A binder to this site on TusA, a sulfurtransferase from Actinomycetes, faced two kinds of chemistry at once. A loop carrying cysteine and proline ran into a helix with exposed nonpolar side chains, and around them lay arginines and acidic residues. Covering nonpolar surface is generally favorable, but taking water away from a charged group is costly unless the binder supplies a polar partner.

The target sequence was: MTGPDEVTRPAAPTAPAEVLDCRGQRCPLPVIGLARRLPELPVGAVLRVLADDPAAAVDIPAWCRMRGQEFVAAHSEGPGYEVRRTH

The starting antibody Fv was: VH: EVQLVESGGGLVQPGGSLRLSCAASGFTFSDYQMNWVRQAPGKGLEWVGEISKSKYGSTTHYAESVKGRFTISRDDSKNSLYLQMNSLKTEDTAVYYCARYLFDMSPWTITVLGFDPWGQGTTVTVSS VL: DIVMTQTPLSLSVTPGQPASISCKSSQSLTDEYVDGMLNWVLQKPGQSPQRLIYEVSNRASGVPDRFSGSGSGTDFTLKISRVEAEDVGVYYCMQYLSDYTFGQGTKLEIK

Here is the predicted structure of the unmutated complex.
Amino acid sequence: MTGPDEVTRPAAPTAPAEVLDCRGQRCPLPVIGLARRLPELPVGAVLRVLADDPAAAVDIPAWCRMRGQEFVAAHSEGPGYEVRRTH
Amino acid sequence: EVQLVESGGGLVQPGGSLRLSCAASGFTFSDYQMNWVRQAPGKGLEWVGEISKSKYGSTTHYAESVKGRFTISRDDSKNSLYLQMNSLKTEDTAVYYCARYLFDMSPWTITVLGFDPWGQGTTVTVSS
Amino acid sequence: DIVMTQTPLSLSVTPGQPASISCKSSQSLTDEYVDGMLNWVLQKPGQSPQRLIYEVSNRASGVPDRFSGSGSGTDFTLKISRVEAEDVGVYYCMQYLSDYTFGQGTKLEIK
């Protein structure tokens, strides 16, 4: 860990603490699952949400912004979205 | 008053086509996913299909019984939902309802409230 | 497809008496991370369907508190504590975990 004058770099992807599989579910079900599961994980944990509904690409980042959680990545290998619990 | 009004039903022969319309009023139509549900005479409710909001690409999904024959579309500028029915069969005879998919965003949760409102329905009869 | 099975299919009740309708799904409506994707819908005689209960147990706006829903997993129940004449109609459960599937309906009549 570097000192207080270190330029903050984007966090490298962290292996998810858990995978939430919402494939086959349509809006708003993946976001409902995300909203229910993320608070059960420790602060700082990453939840990977699998969703194949095109609405998820719009709704998951919007939910993160609305709830003050971190949208980490849309995973390049399939229908994954990574969200970090920040509080 | 939030309202949906279906139209375009009628008598059609097997193999024929028919286009249903659903006019929406009293709410911002473009903000909602819409559905078609049907009810054959003396029978229960059967979901037909859905169309998402335009911001999600107006994607559609259909019950297996109508897939490939029915097409749902929407025109947000006219507050209207449509059902194009092709290759009609006698088992497609039903009252057809449009319904708004209602959900609520609270600060902490997302809750699906169900289909509300439903239209009054329009009758399709497929008979030789 | 998730099949929804209602019992009874018909129910005749003296006014003021309770009624109970069962709805059973062929698969759990508790996904690992999503639970309670079941609604109740009422269709009164000659009318369009209307929502009654959402997410198992929550009454829609304007629904009297004599209506209550309960259940989890595959087994769900709608109860009416004291049936009134205006409650006649056909009651449907509907799942929305995977597409939308209705039960066959339960016709409630007054005797």

All structures came from modelling, and effects on binding were predicted from them, not measured. Numbering is sequential along each chain and follows no antibody scheme. Binder residues are marked VH or VL, and unmarked residues belong to the target.

At the start, VH CDR-H3 gathered around P28, VH E50 and VL D99 formed salt bridges with R26, and VL E55 paired with R36. Each trial mutated the baseline, meaning the best design up to that point.

## Trial 1: VH Y101I and VL D31T+Y33H

VH Y101 lay against P28, VL D31 hydrogen-bonded to Q25, and VL Y33 bonded to E18 while contacting L20 and R37. With all three replaced, the design ranked far lower. It yielded no reliable binding pose, so its contacts were unknown. Lost aromatic surface or hydrogen bonds may have contributed.

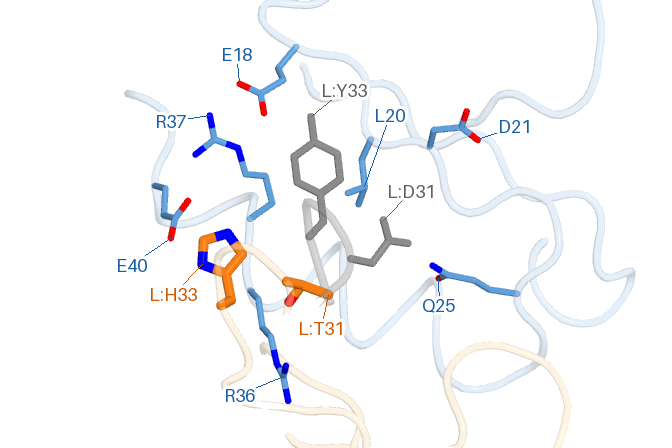
VL D31T+Y33H is overlaid on the earlier pose near E18, Q25 and R37, with old side chains gray, new ones orange and target residues blue. These views use one predicted model apiece and draw its polar contacts as dashes; the text goes by what most predictions agree on, which may be fewer bonds.

## Trial 2: VH Y56P+F103L+P107E

VH Y56 covered C27, A55, V58 and D59, hydrogen-bonding to the last. VH F103 touched P28, and the backbone of VH P107 bonded to R67. These mutations were predicted to weaken binding, and the variant could not be placed with confidence. Proline has neither tyrosine's reach nor its hydroxyl, which offered one possible explanation.

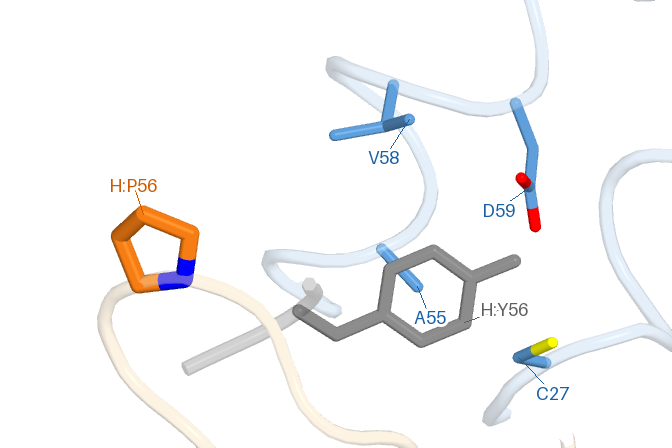
VH Y56P is overlaid on the earlier pose beside C27, A55, V58 and D59.

## Trial 3: VH S106T and VL V34I

Each mutation added one carbon. VH S106 had no consistent partner, while VL V34 grazed Q25, L29, G33 and R36. The ranking hardly moved, and the baseline stayed. VH T106 brushed M66, VL I34 settled against L29 and G33, and VH K55 reached V58, apparently to little net benefit.

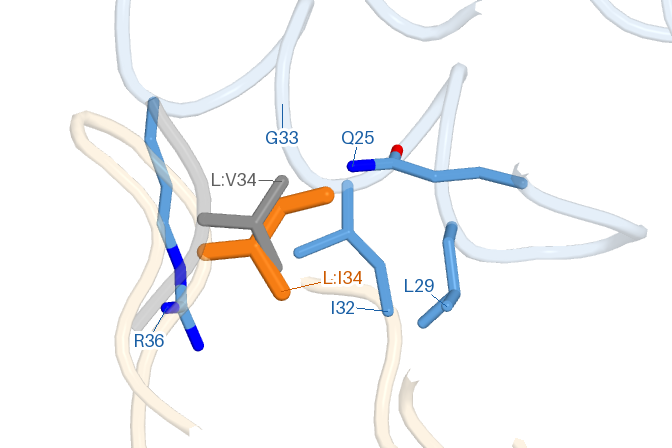
VL V34I is shown with Q25, L29, G33 and R36.

## Trial 4: VL M37F+D99N

VL M37 rested on L29, and VL D99 formed a salt bridge with R26. The double mutant was expected to be a stronger binder and became the baseline.

VL F37 kept the L29 contact, and VL N99 held R26 through a neutral hydrogen bond. VH I110 gained a backbone bond to R36, while VL D31 lost its bond to Q25. A rigid ring may have suited the leucine better than flexible methionine did, and R26 may not have needed a second acid besides VH E50. Neither mutation was tested alone.

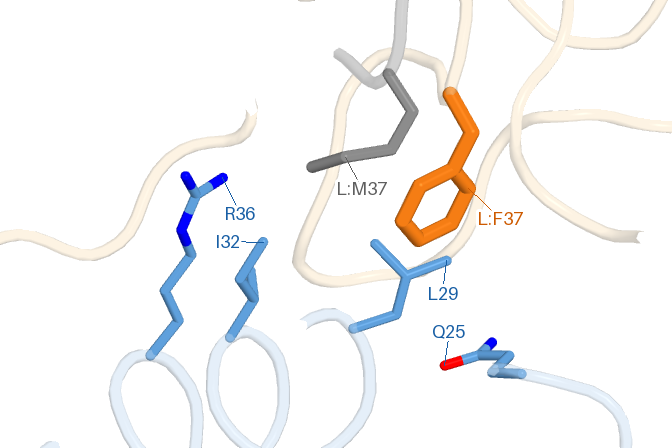
VL M37F is shown with Q25, L29, I32 and R36.

## Trial 5: VH Q33N+S106T and VL L97Y

VH Q33 just reached C27, VH S106 lacked a lasting contact, and VL L97 leaned on Q25. The modelled interface improved, and all three mutations were carried forward.

The new side chains made only glancing contacts: VH N33 with C27, VH T106 with M66, and VL Y97 with Q25 and L29. However, VH Y101 and VH F103 now both pressed against C27, and the tyrosine hydrogen-bonded to its backbone. The gain may therefore have come indirectly from a better-seated CDR-H3, although VH I110 lost its bond to R36.

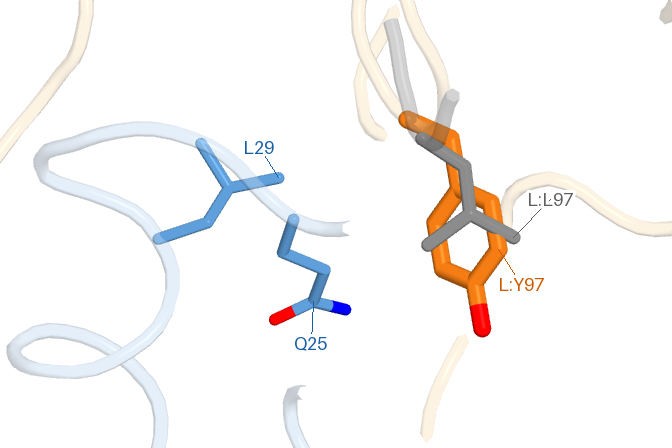
VL L97Y is shown beside Q25 and L29.

## Trial 6: VH W108L+F115L and VL V34I

VH W108 skimmed R67, VH F115 had no regular target partner, and VL V34 now lay against R36. This combination ranked lower. Neither leucine engaged the target, and VL I34 touched I32 and R36. VH Y101 stopped packing against C27, and VH M105 left V31. The two aromatics may have supported the shape of CDR-H3.

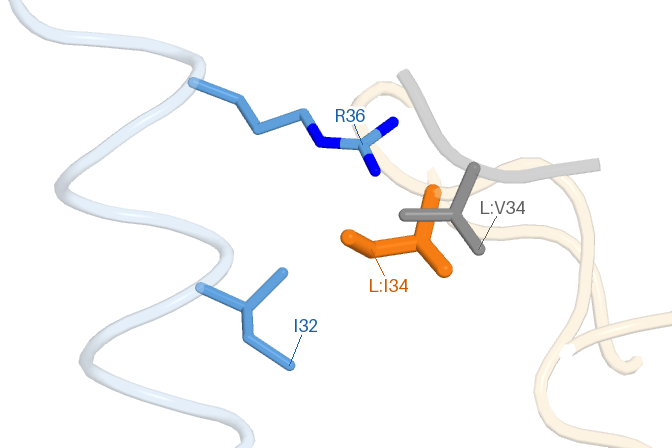
VL V34I is shown beside I32 and R36.

## Trial 7: VH F103L+M105F and VL E55W

VH F103 covered C27 and P28, VH M105 contacted V31 and D59, and VL E55 paired with R36. Predicted binding weakened sharply, with no dependable pose. Tryptophan could not supply the salt bridge, though either VH mutation might also have spoiled the fit.

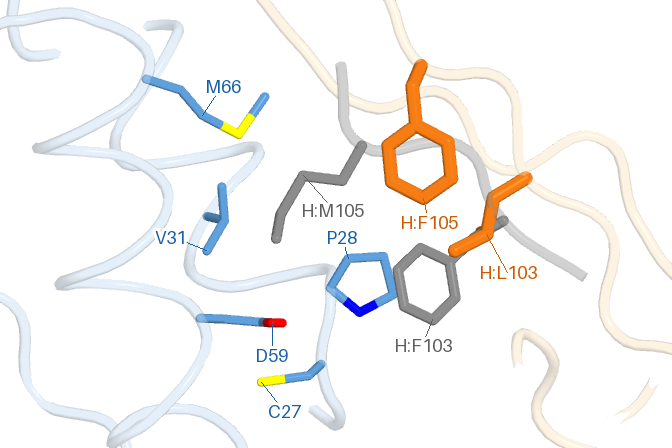
VH F103L+M105F is shown with C27, P28, V31, D59 and M66.

## Trial 8: VH V112Q and VL F37L+Y97W

VH V112 sat on P28 and VL F37 on L29, while VL Y97 grazed Q25 and L29. The variant ranked far below the baseline, and its placement was uncertain. A longer, polar glutamine plausibly fitted poorly against the proline ring, but the VL mutations could have shared the blame.

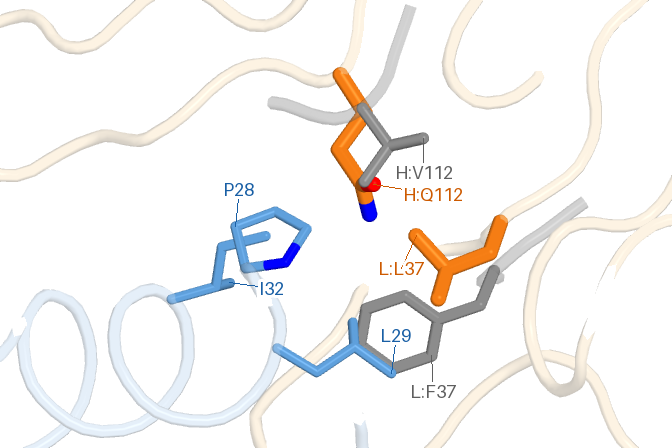
VH V112Q and VL F37L are shown with P28, L29 and I32.

## Trial 9: VH L113F and VL V34I

VH L113 made no persistent target contact, and VL V34 touched R36. Predicted binding was essentially unchanged, so neither mutation was kept. VH F113 remained unengaged, and VL I34 met I32. VH Y101 again lost its packing against C27, suggesting that this loss alone did not explain trial 6.

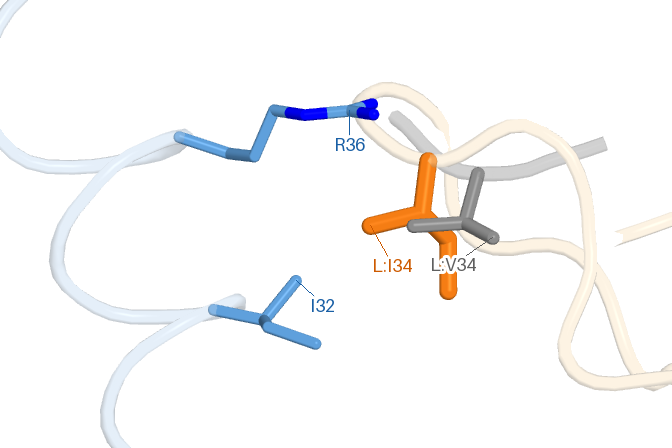
VL V34I is shown with I32 and R36.

## Trial 10: VH Y101F+F103H and VL N99D

Both VH rings lay against C27 and P28, with VH Y101 bonded to the C27 backbone, while VL N99 bonded to R26. The modelled interface deteriorated greatly.

VH F101, lacking the hydroxyl, shifted to L29, and VH H103 kept only P28. VH Y56 lost V58, and VH M105 lost V31 and D59. VL D99 restored the R26 salt bridge and VH N33 bonded to the C27 backbone, but these apparently could not offset the disturbed packing.

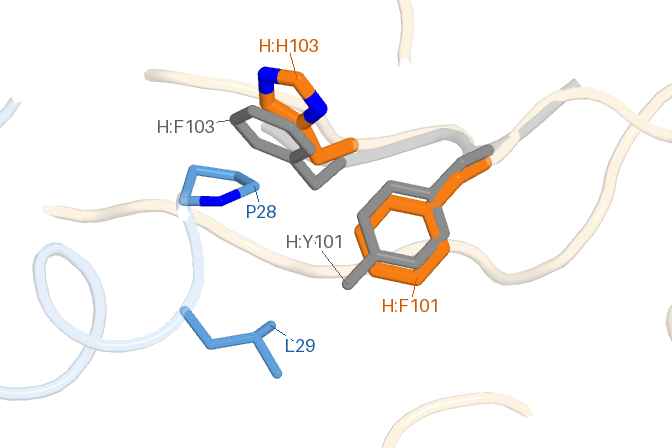
VH Y101F+F103H is shown near P28 and L29, with the old binder overlaid on the new pose.

## Trial 11: VH F103L+P107Q

VH F103 contacted C27 and P28, while VH P107 rested on M66 and bonded through its backbone to R67. The result was expected to be a much weaker binder, and no trustworthy pose emerged. Leucine removed a flat face and glutamine removed a backbone constraint, so either could have unsettled the loop.

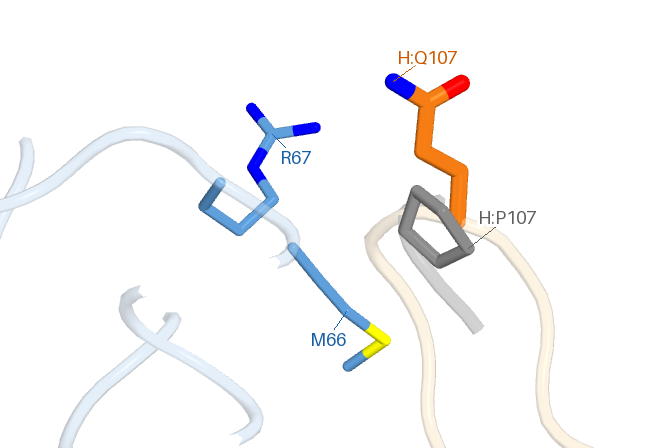
VH P107Q is overlaid on the earlier pose beside M66 and R67.

## Trial 12: VH V112S and VL Y33H

VH V112 touched P28. VL Y33 by now lay along R36, R37 and E40, with a backbone bond to R36. The pair ranked far lower and left the pose unresolved. Serine, like glutamine earlier, may have deprived P28 of a nonpolar partner, although VL Y33H had also appeared in a large loss.

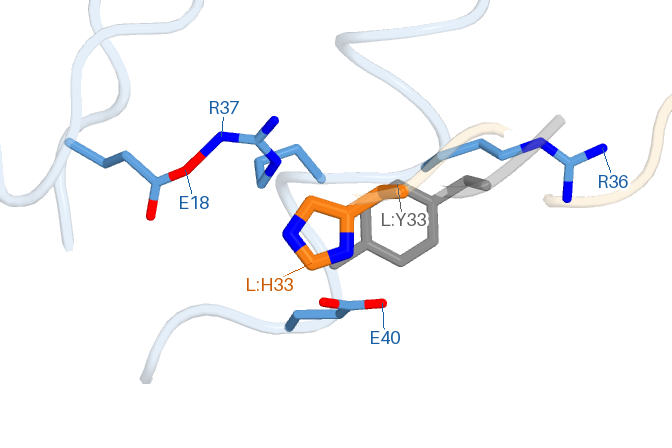
VL Y33H is shown with E18, R36, R37 and E40.

## Trial 13: VH M105F+P107M

VH M105 spanned V31 and D59, and VH P107 engaged M66 and R67. Replacing them was predicted to weaken binding. VH F105 added contacts with W63 and M66, but VH M107 only brushed W63 and R67, without the backbone bond. VH Y101 lost both its bond and its packing at C27. Extra bulk or a looser backbone may have displaced the loop.

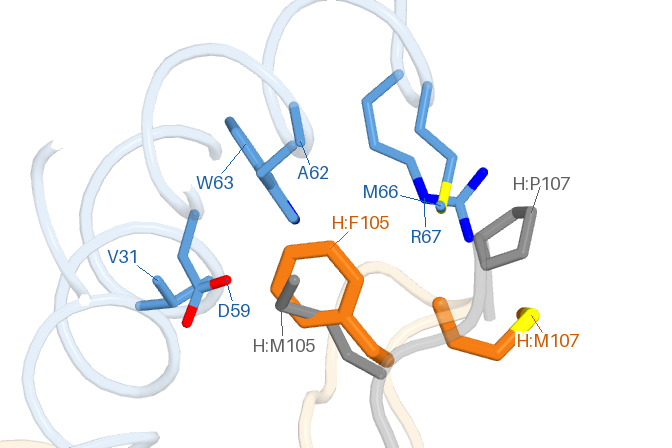
VH M105F+P107M is shown with V31, D59, W63, M66 and R67.

## Trial 14: VH D104I and VL V34I+Y100F

Of these positions, only VL V34 steadily touched the target, at R36. The design ranked higher and became the baseline.

VL I34 stayed on R36, and neither VH I104 nor VL F100 found a target partner. VL F37 extended to I32, while VL Y33 lost its backbone bond to R36. These contacts did not clearly explain the gain. Since VL V34I had appeared before without benefit, removing polar groups at the other two positions may have helped the loops settle.

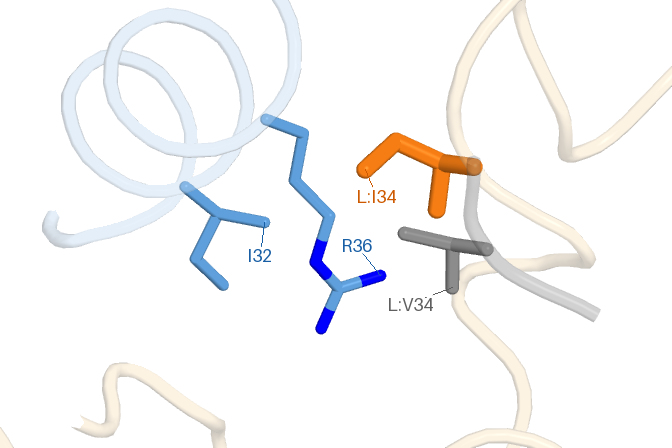
VL V34I is shown near I32 and R36.

## Trial 15: VH Y56K+V112Y and VL Y33Q

VH Y56 still covered C27, A55, V58 and D59, VH V112 met P28, and VL Y33 lay on R36 and R37, bonding to the latter. Predicted binding fell steeply, with no credible pose. Tyrosine may have been too large beside P28, and lysine was probably a poor substitute for a broad ring, even near acidic D59.

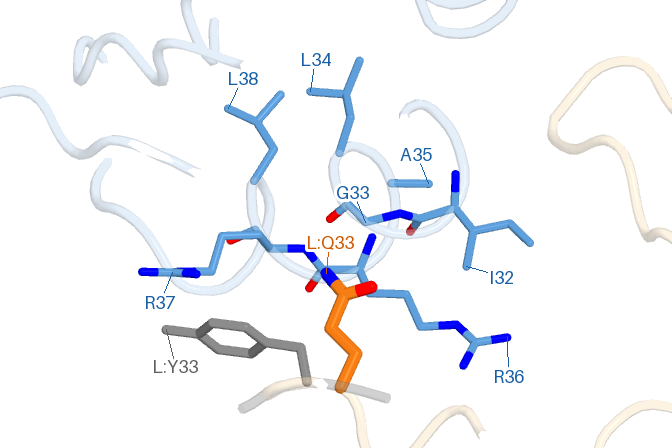
VL Y33Q is overlaid on the earlier pose beside target residues I32 through L38.

## Trial 16: VH W108E and VL Y33D+S98N

VH W108 skimmed R67, VL Y33 engaged R36 and R37, and VL S98 grazed G24. The variant ranked about level with the baseline and was not adopted.

VH E108 found no stable partner, and VL N98 still grazed G24. VL D33 made a backbone bond to R36 but sat near the like-charged E40. Neither aromatic seemed indispensable, which pointed toward the accompanying mutations in earlier losses involving these positions.

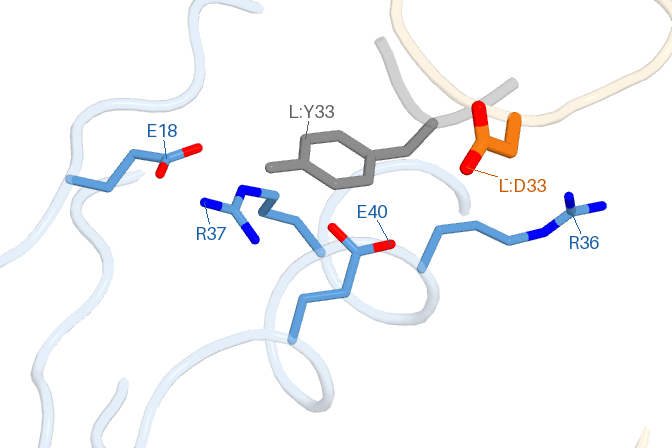
VL Y33D is shown with E18, R36, R37 and E40.

## Trial 17: VH F103W+I110E

VH F103 covered C27 and P28, and VH I110 nestled among P28, V31, I32 and W63. The modelled interface deteriorated.

VH E110 gained a salt bridge to R67 and hydrogen bonds with W63 and R36, but left P28 and V31. VH W103 kept only P28, VH Y101 lost its C27 bond, and VH K55 and VH Y56 lost V58. The new polar links probably did not repay the lost central contacts.

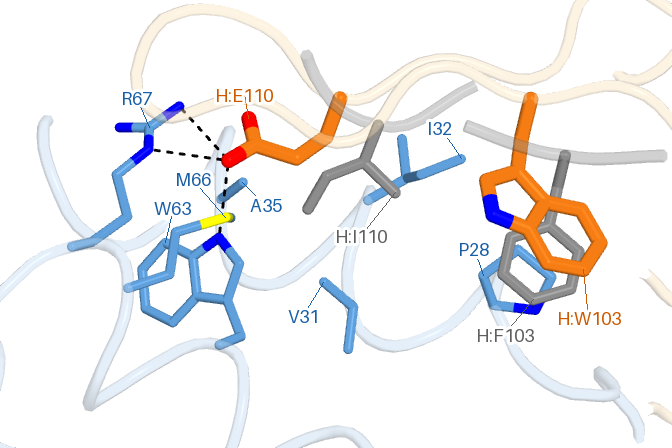
VH F103W+I110E is shown with P28, V31, I32, W63 and R67.

## What the predictions favored

The best design came from trial 14 and carried VH Q33N+D104I+S106T and VL V34I+M37F+L97Y+D99N+Y100F. It ranked far above the start, with a moderately confident predicted interface.

Its sequence was: VH: EVQLVESGGGLVQPGGSLRLSCAASGFTFSDYNMNWVRQAPGKGLEWVGEISKSKYGSTTHYAESVKGRFTISRDDSKNSLYLQMNSLKTEDTAVYYCARYLFIMTPWTITVLGFDPWGQGTTVTVSS VL: DIVMTQTPLSLSVTPGQPASISCKSSQSLTDEYIDGFLNWVLQKPGQSPQRLIYEVSNRASGVPDRFSGSGSGTDFTLKISRVEAEDVGVYYCMQYYSNFTFGQGTKLEIK

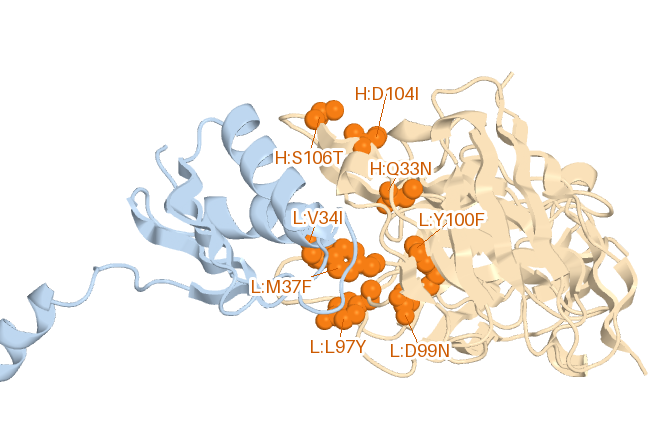
The final complex is shown with the target pale blue, the binder pale orange and mutated side chains as orange spheres.

Because mutations always came in groups, preferences at single positions remained inferences. The predictions favored close, largely nonpolar cover over C27, P28, V31 and I32: tyrosine at VH 101 with its bond to the target backbone, phenylalanine at VH 103, isoleucine at VH 110 and a compact valine at VH 112. VH Y56, VH M105 and VH P107 extended the interface toward D59, M66 and R67, while the ring of VL F37 covered L29 and I32. At the rim, acidic VH E50 and VL E55 paired with R26 and R36, and VH H61 also hydrogen-bonded to R26.

The predicted gains came from changes around this core, and VL 33, VL 34 and VH 108 showed some tolerance. The predictions argued against resizing the central side chains, placing polar ones against P28, replacing the loop proline, or trading central packing for an extra salt bridge.